Editing a minibinder against a DUF2087 protein

A tryptophan near the end of the chain, with another tryptophan one helical turn before it and a tyrosine one turn after, gives this site its aromatic character. It belongs to our target, a DUF2087 domain-containing protein from Actinomycetes.

Target sequence: MTAQSNFKKLVRARMEETGENYTTARAALLETRPSTDVLNDPREQAYAEHRTVVDRFLQGGRLTSWPSKRRTRAHLLLHLVTYFEPGRTYTEKQVNEILAALWQDYAFMRREMVEYGYLMRTADASTYCLATRAPDRAGTVLAAEAPAWEAMWLPGYLTS

Starting minibinder, 63 residues: SAAEEFFERAKRSPSLKYELEIYLRLARRRPGFTDEEAAEIISKARGFPKEAIEFALEKLASQ

In silico complex, binder last:
């Protein structure tokens, strides 16, 4: 599988969307498109998979539904992490306000984030923070369901 | 400049641009989380020069 073959597919997709001829569509894509190294980068591939899944469930930044498949839920939970600062303590009200902007059943989402290991209740049980390190899923059924993007991105995000 | 070259590279990397945008969004939500803090975190996590990250965040914020 080559970057040249993938690029030609992008050119043809643009032709279908715009009505441009091949030369015009190709020139437009060359001005702003990722390099071959980016297209073959495992980190970029993991990112693209993550966004492809998450974007199907978002409209205007809000969730349209909660998915039934565990792998898809894992992607959405990982997306929710991006709304919280590493190392910051939040009250339950603050967590609820953040999540309510995304989905009306914020208490459900908060519980799911805690159960999946992304959010922790602090010792006083009235406040929350992001996990201090990425969940260790080795040897569990959850390892096969974790998004590839989690391993690529989450440790760096949590351990500044 | 090196900072300008980094920013142009970030524009060609969807994941890097997304990471910068996460931090820009967080910085805009409260005064205590700044572009300097975001640049430090990204620099440690990804190994990019802090100054280049600060330039890129400033450029994204101006859009």
């Amino acid at each position: 599988m080559t970057a040249q073959s993938n690029f030609k597919k992008l050119v043809r997709a643009r032709m279908e969307e715009t009505g441009e001829n091949y030369t015009t569509a190709r020139a437009a894509l060359l001005e702003t498109r990722p390099s071959t190294d980016v297209l073959n980068d495992p980190r970029e591939q993991a990112y693209a998979e993550h966004r492809t899944v998450v974007d199907r469930f978002l409209q205007g930044g809000r969730l349209t539904s909660w998915p039934s498949k565990r792998r898809t839920r894992a992607h959405l939970l990982l997306h929710l992490v991006t709304y919280f600062e590493p190392g910051r303590t939040y009250t339950e009200k603050q967590v609820n306000e953040i999540l309510a902007a995304l989905w009306q059943d914020y208490a459900f989402m908060r519980r799911e984030m805690v159960e999946y290991g992304y959010l922790m209740r602090t010792a006083d049980a009235s406040t929350y923070c992001l996990a201090t390190r990425a969940p260790d899923r080795a040897g569990t059924v959850l390892a096969a369901e974790a998004p590839a993007w989690e391993a690529m991105w989450l440790p760096g995000y949590l351990t500044s | 400049s090196a900072a300008e070259e980094f920013f142009e590279r970030a524009k060609r990397s969807p994941s890097l641009k997304y990471e910068l945008e996460i931090y820009l969004r967080l910085a805009r939500r409260r005064p205590g989380f700044t572009d300097e803090e975001a640049a430090e975190i990204i620099s440690k996590a990804r190994g990019f020069p802090k100054e280049a990250i600060e330039f890129a965040l400033e450029k994204l914020a101006s859009q």

Every structure and binding outcome here comes from computational prediction, with nothing measured. Each variant is made from the baseline, the best design so far, and compared with it.

R25Q, in the binder's second helix, is predicted to be a large impairment. Arg25 hydrogen-bonds to the side chain and backbone of target Thr82 and rests against target Tyr83. Glutamine keeps no steady contact, perhaps because it is too short to reach. Binder Tyr18 also loses its hold on target Arg51.

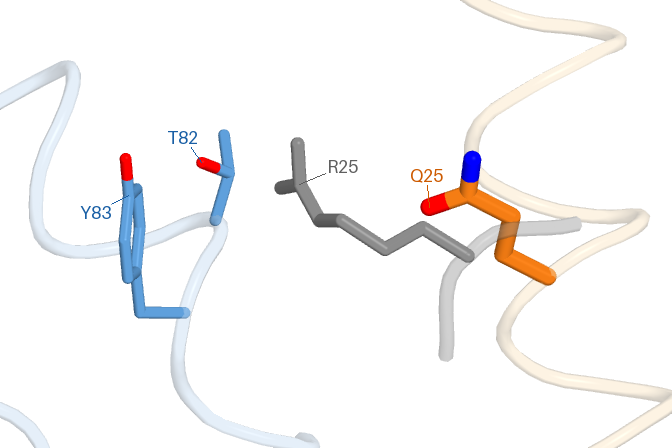
R25Q beside target Thr82 and Tyr83, with the old side chain gray, the new one orange and target residues blue. These views use one predicted model apiece and draw its polar contacts as dashes; the text goes by what most predictions agree on, which may be fewer bonds.

I22L, when placed in the baseline, shifts predicted binding sharply for the worse. From the second helix, Ile22 touches target Thr82, Trp153 and Tyr157. Leucine is the same size but branches farther from the backbone, and here it loses Trp153. The links from binder Tyr18 to target Arg51 and from binder Arg25 to the Thr82 backbone also go.

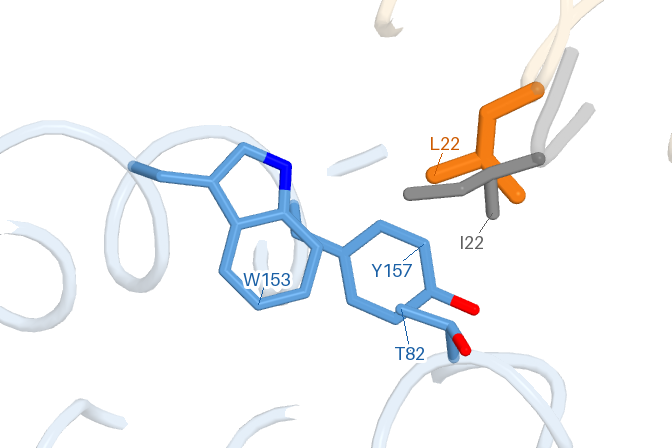
I22L with target Thr82, Trp153 and Tyr157.

E19K is expected to impair binding severely. Glu19, also in the second helix, forms a salt bridge with target Arg43 and lies against target Trp153. With lysine, the binder cannot be placed reliably. Repulsion between the new positive charge and Arg43 is a plausible cause.

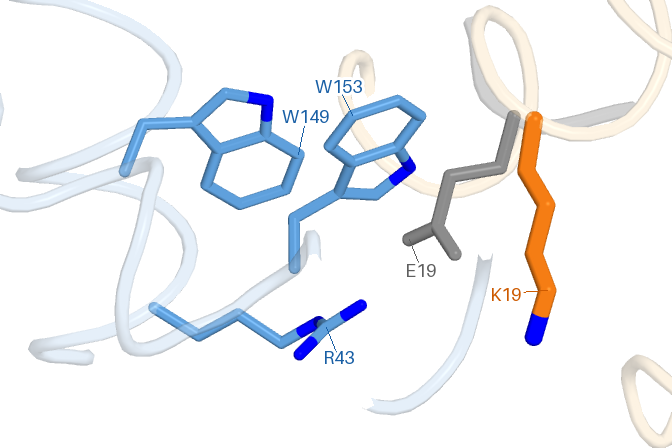
E19K with target Arg43, Trp149 and Trp153.

Carrying L26A, the binder is predicted to be weaker than the baseline. Leu26 reaches from the second helix across target Tyr83, Phe84 and Glu85. Alanine keeps only Glu85, which binder Phe33 stops touching. A methyl group seems too small to cover this patch.

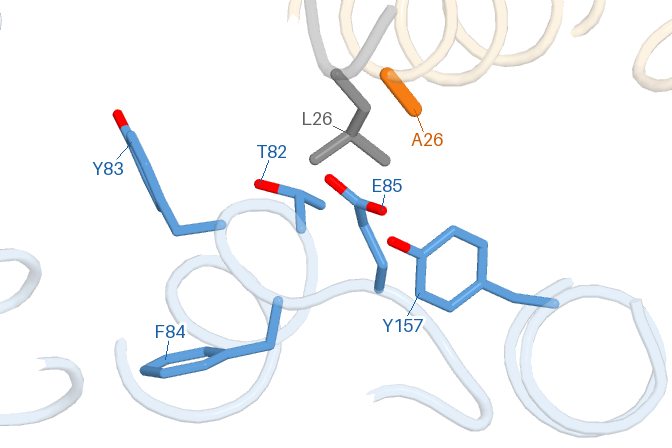
L26A with target Tyr83, Phe84 and Glu85.

Our model suggests that R25G greatly hinders recognition of the target. Like glutamine, glycine gives up the contacts with target Thr82 and Tyr83, and binder Tyr18 again parts from target Arg51. Glycine may also loosen the helix, but the common thread is the missing arginine.

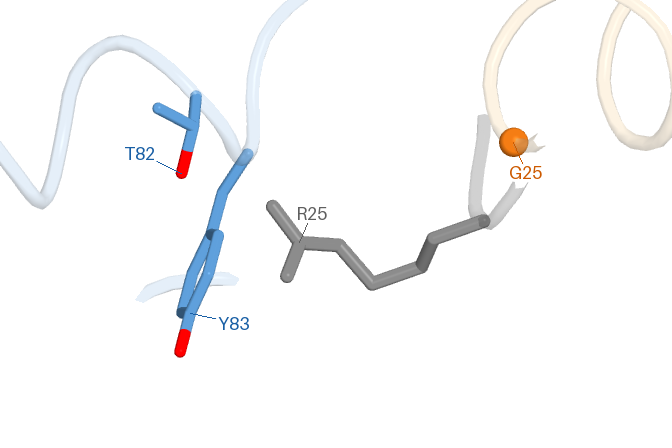
R25G with target Thr82 and Tyr83.

Under E19Y and R25P together, modelled binding is far worse. No dependable pose emerges. Tyrosine removes the charge that pairs with target Arg43, while proline removes the side chain that bonds to target Thr82 and tends to disrupt helices. Either edit could be responsible.

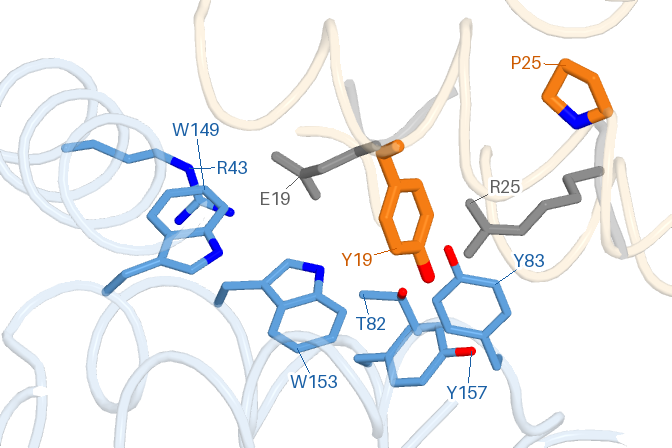
E19Y and R25P laid onto the earlier design's pose, near target Arg43, Thr82, Tyr83 and Trp153.

Y18Q, in the second helix, is a large predicted impairment. Tyr18 lies against target Tyr47 and Arg51 and hydrogen-bonds to the latter. Glutamine retains only Tyr47, and the binder shifts, with its Arg30, Phe33 and Ala45 leaving target Arg88, Glu85 and Gly156, respectively. The broad ring may help set the binder's orientation.

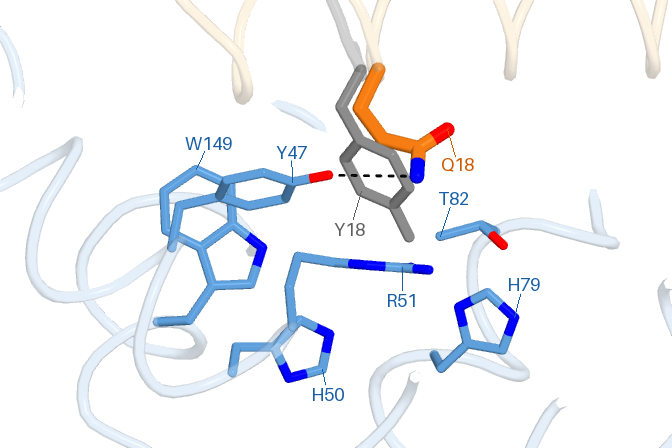
Y18Q with target Tyr47, Arg51 and Trp149.

P14R and S15Y, placed together at the start of the second helix, shift computed binding unfavorably. Arg14 adds a salt bridge to target Glu44, and Tyr15 reaches target Arg43 while still bonding to Glu44. But the pose moves, breaking the bonds from binder Ser13, Tyr18 and Glu19 to target Glu44, Arg51 and Arg43, respectively. The local gains apparently fail to cover those losses, and neither edit can be singled out.

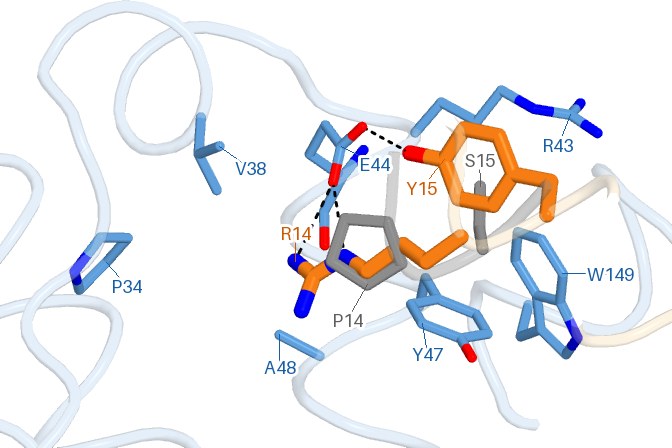
P14R and S15Y with target Arg43, Glu44, Tyr47 and Trp149.

I22L with D35F is predicted to improve binding. Leu22 now touches target Trp153 and Tyr157, giving up Thr82, and binder Tyr23 gains hydrogen bonds to the backbone of target Gly156 and Tyr157. Since I22L alone fares much worse, the difference points to D35F, at least alongside Leu22. Yet position 35, in the third helix, has no steady target contact before or after, so its contacts do not explain the effect. The link from binder Tyr18 to target Arg51 is lost here too, suggesting that it is dispensable. Both edits enter the baseline.

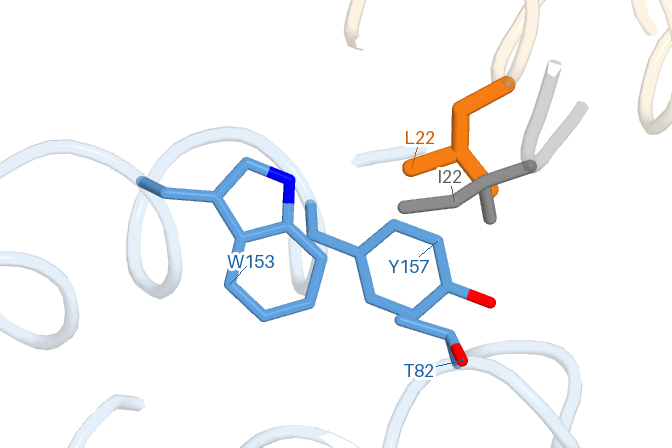
I22L with target Thr82, Trp153 and Tyr157.

Carrying A3L in its first helix, the binder is expected to be stronger than the baseline. The alanine has no steady contact, and leucine only grazes target Ala3 and Gln4. However, the pose shifts, bringing binder Phe6 onto target Pro34 and binder Arg9 against target Arg33, despite their like charges. The benefit may come from this wider engagement of the first helix. A3L is carried forward.

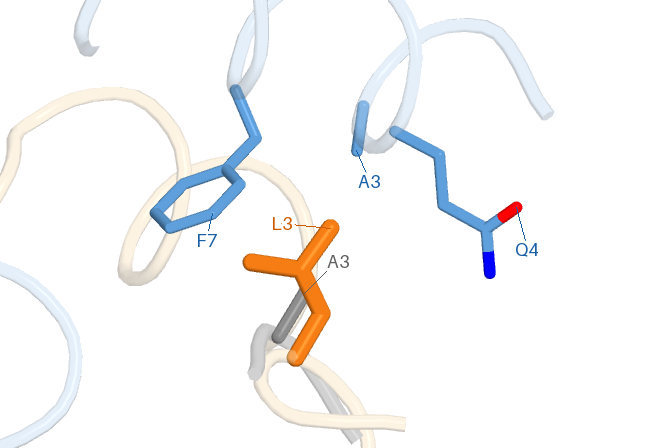
A3L near target Ala3, Gln4 and Phe7, with the old binder laid onto the new pose.

Our model suggests that E5L strongly hinders recognition. In the current baseline, Glu5 of the first helix forms a salt bridge with target Arg33. Leucine cannot do that, and in a shifted pose it lands on target Trp153. The glutamate may help offset the positive charge where binder Arg9 meets Arg33.

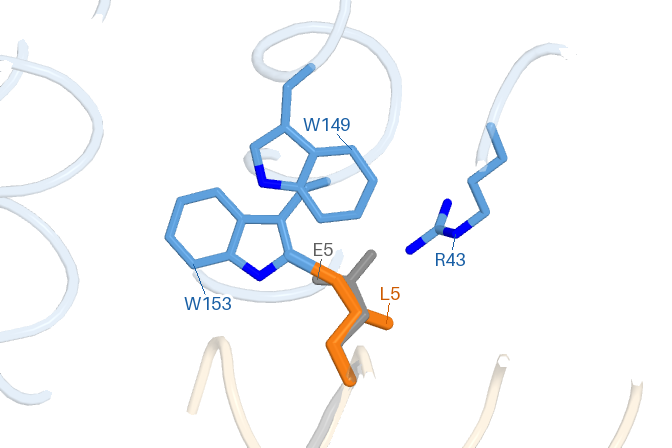
E5L near target Arg43, Trp149 and Trp153, with the old binder laid onto the new pose.

Under R9Q and E19D, predicted binding is much worse. In the first helix, Gln9 replaces the like-charge pairing with a hydrogen bond to target Arg33, but loses the bond to the backbone of target Pro34. Asp19 trades packing against target Trp149 and Trp153 for a salt bridge to target Arg43 and a hydrogen bond to Trp153. Binder Ala45 also loses its backbone bond to Arg43. The new polar pairs may be worth less than what they displace, though the two edits cannot be separated.

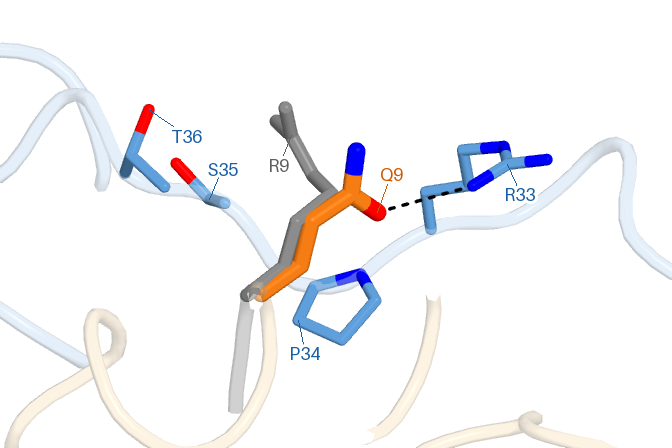
R9Q with target Arg33, Pro34, Ser35 and Thr36.

F33I, in the loop after the second helix, is a large computed impairment. Phe33 rests on target Ser160, whereas isoleucine merely brushes target Glu85. Some packing appears elsewhere, but binder Tyr18 and Glu19 leave target Trp149, and binder Tyr23 loses its bond to the backbone of target Tyr157. The ring may help seat the neighboring helix.

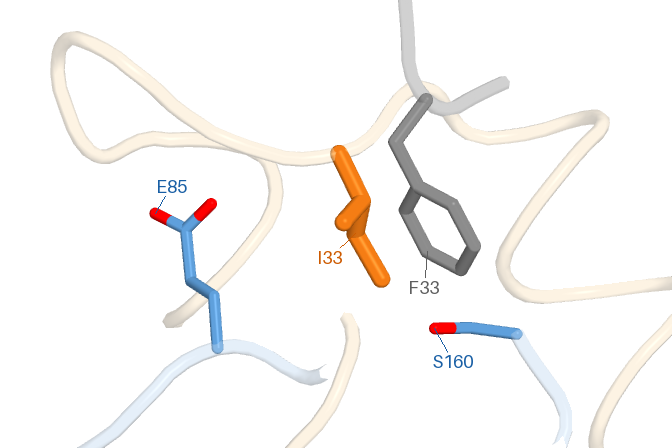
F33I with target Glu85 and Ser160.

I41H, when placed in the baseline's third helix, shifts modelled binding far in the unfavorable direction. Ile41 sits against target Gly156 and Ser160. Histidine keeps Ser160 and bonds to the backbone of target Thr159, but loses Gly156. Binder Tyr23 and Arg30 also lose their bonds to the backbone of target Tyr157 and Ser160, respectively. A nonpolar side chain seems to fit this spot better than a polar ring.

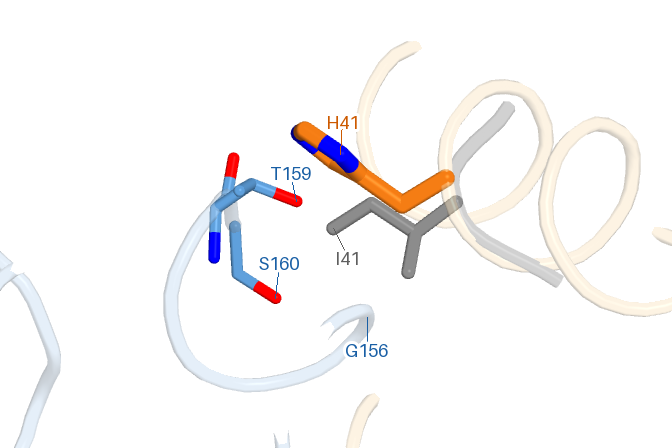
I41H with target Gly156, Thr159 and Ser160.

R30K with P49I, both in loops, is predicted to impair binding severely. Arg30 hydrogen-bonds to the backbone of target Pro86 and Ser160, while Lys30 here only skims target Glu85. Pro49 lightly touches target Leu10 and Leu29, and isoleucine makes no lasting contact. The binder shifts, pulling its Phe6 off target Pro34 and its Arg9 off target Arg33. This variant alone cannot tell us which edit is responsible.

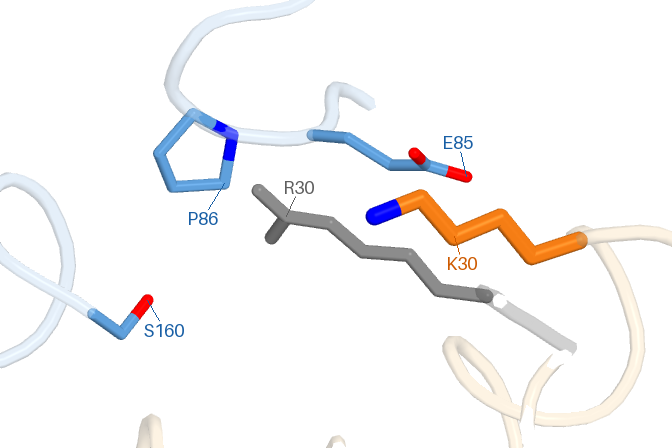
R30K with target Glu85, Pro86 and Ser160.

Carrying L26Y in its second helix, the binder is expected to be much weaker than the baseline. In the current pose, Leu26 rests only on target Glu85. Tyrosine keeps that contact, lies against target Tyr157, and hydrogen-bonds to both Tyr157 and the backbone of target Thr82. Meanwhile, binder Arg30 loses its bonds to target Pro86 and Ser160, and binder Glu19 leaves target Trp149. The larger ring may make its own contacts at its neighbors' expense. Taken with the earlier alanine, this suggests that the position prefers a medium-sized side chain.

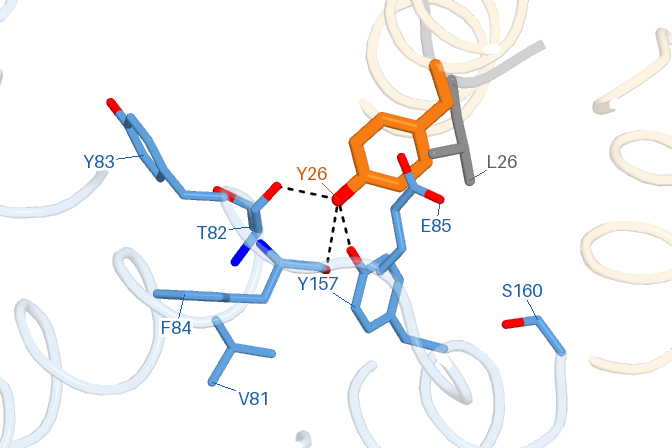
L26Y with target Thr82, Glu85, Tyr157 and Ser160.

Our model suggests that R30K on its own enhances recognition of the target. Lysine, like arginine a long, positive hydrogen-bond donor, keeps the bonds from this loop to the backbone of target Pro86 and Ser160, so the contacts do not explain the gain. The result does implicate P49I in the earlier pairing, at least in combination with Lys30, perhaps because proline's rigidity shapes its loop. R30K joins the baseline.

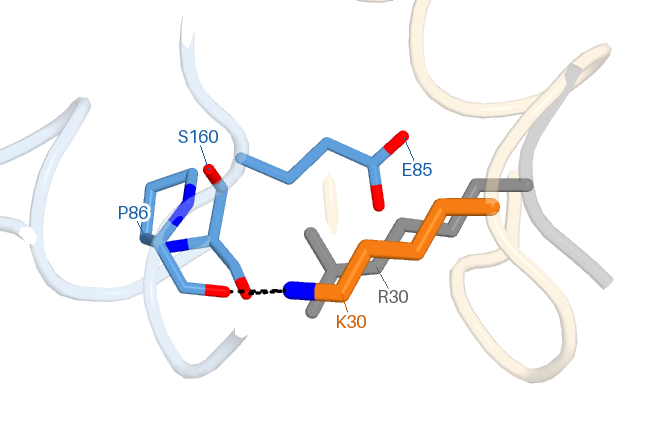
R30K as a single edit, with target Glu85, Pro86 and Ser160.

Under S15Y, computed binding to the target is far worse. Near the start of the second helix, Ser15 hydrogen-bonds to target Glu44 through both its backbone and its side chain, and tucks against target Tyr47 and Trp149. With tyrosine, the prediction settles on no trustworthy placement. The ring is probably too bulky for the space, which would also fit the displaced pose seen when S15Y accompanies P14R.

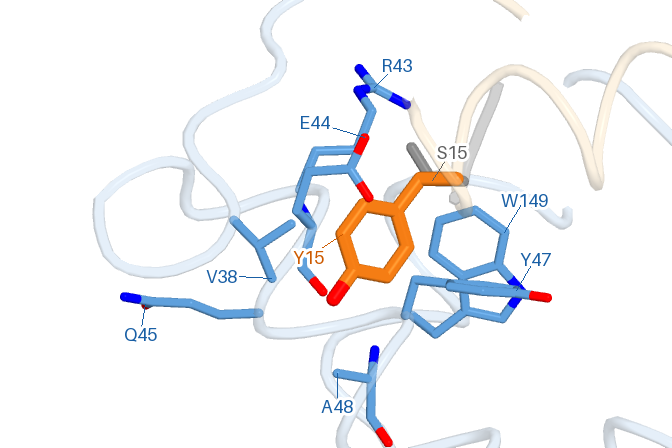
S15Y laid onto the earlier design's pose, near target Glu44, Tyr47 and Trp149.

The best design overall carries A3L, I22L, R30K and D35F. It is predicted to bind far better than the starting minibinder, and its interface is modelled with confidence.

Final sequence: SALEEFFERAKRSPSLKYELELYLRLARRKPGFTFEEAAEIISKARGFPKEAIEFALEKLASQ

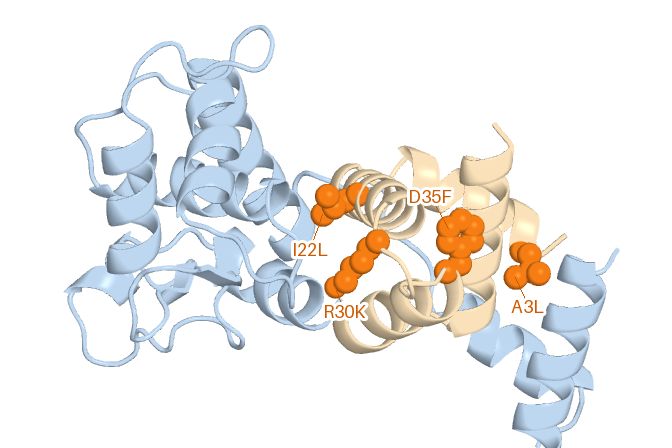
The whole final complex, with the target pale blue, the binder pale orange and the side chains of A3L, I22L, R30K and D35F as orange spheres.

The predictions favor a binder whose second helix lies across the target's aromatic residues Tyr47, Trp149, Trp153 and Tyr157. On that helix, they prefer a small hydrogen-bonding serine at 15 facing target Glu44, a tyrosine ring at 18, and glutamate at 19 against the tryptophans. Position 22 suits an aliphatic side chain that reaches target Trp153, with leucine favored only in the company of binder Phe35, while binder Tyr23 bonds to the backbone of target Tyr157. Binder Arg25 and Leu26 outperform every replacement tried, although neither keeps a steady contact in the final pose.

Around that helix, the models favor lysine at binder position 30 for the backbone of target Pro86 and Ser160, with an aromatic ring at 33 and a nonpolar side chain at 41 against the end of the target chain. In the first helix, they favor leucine at 3, which ends up against target Ala3 and Phe7, and glutamate at 5, with binder Phe6 and Arg9 meeting target Pro34. Proline at binder position 49 also appears worth keeping.

The predictions argue against bulk at binder position 15, a positive charge at 19, shorter side chains at 25, a much smaller or larger residue at 26, and removing the rings at 18 or 33. They also caution against judging an edit by its own new hydrogen bonds, since binder Tyr26 and His41 each add some while neighboring contacts give way and modelled binding falls.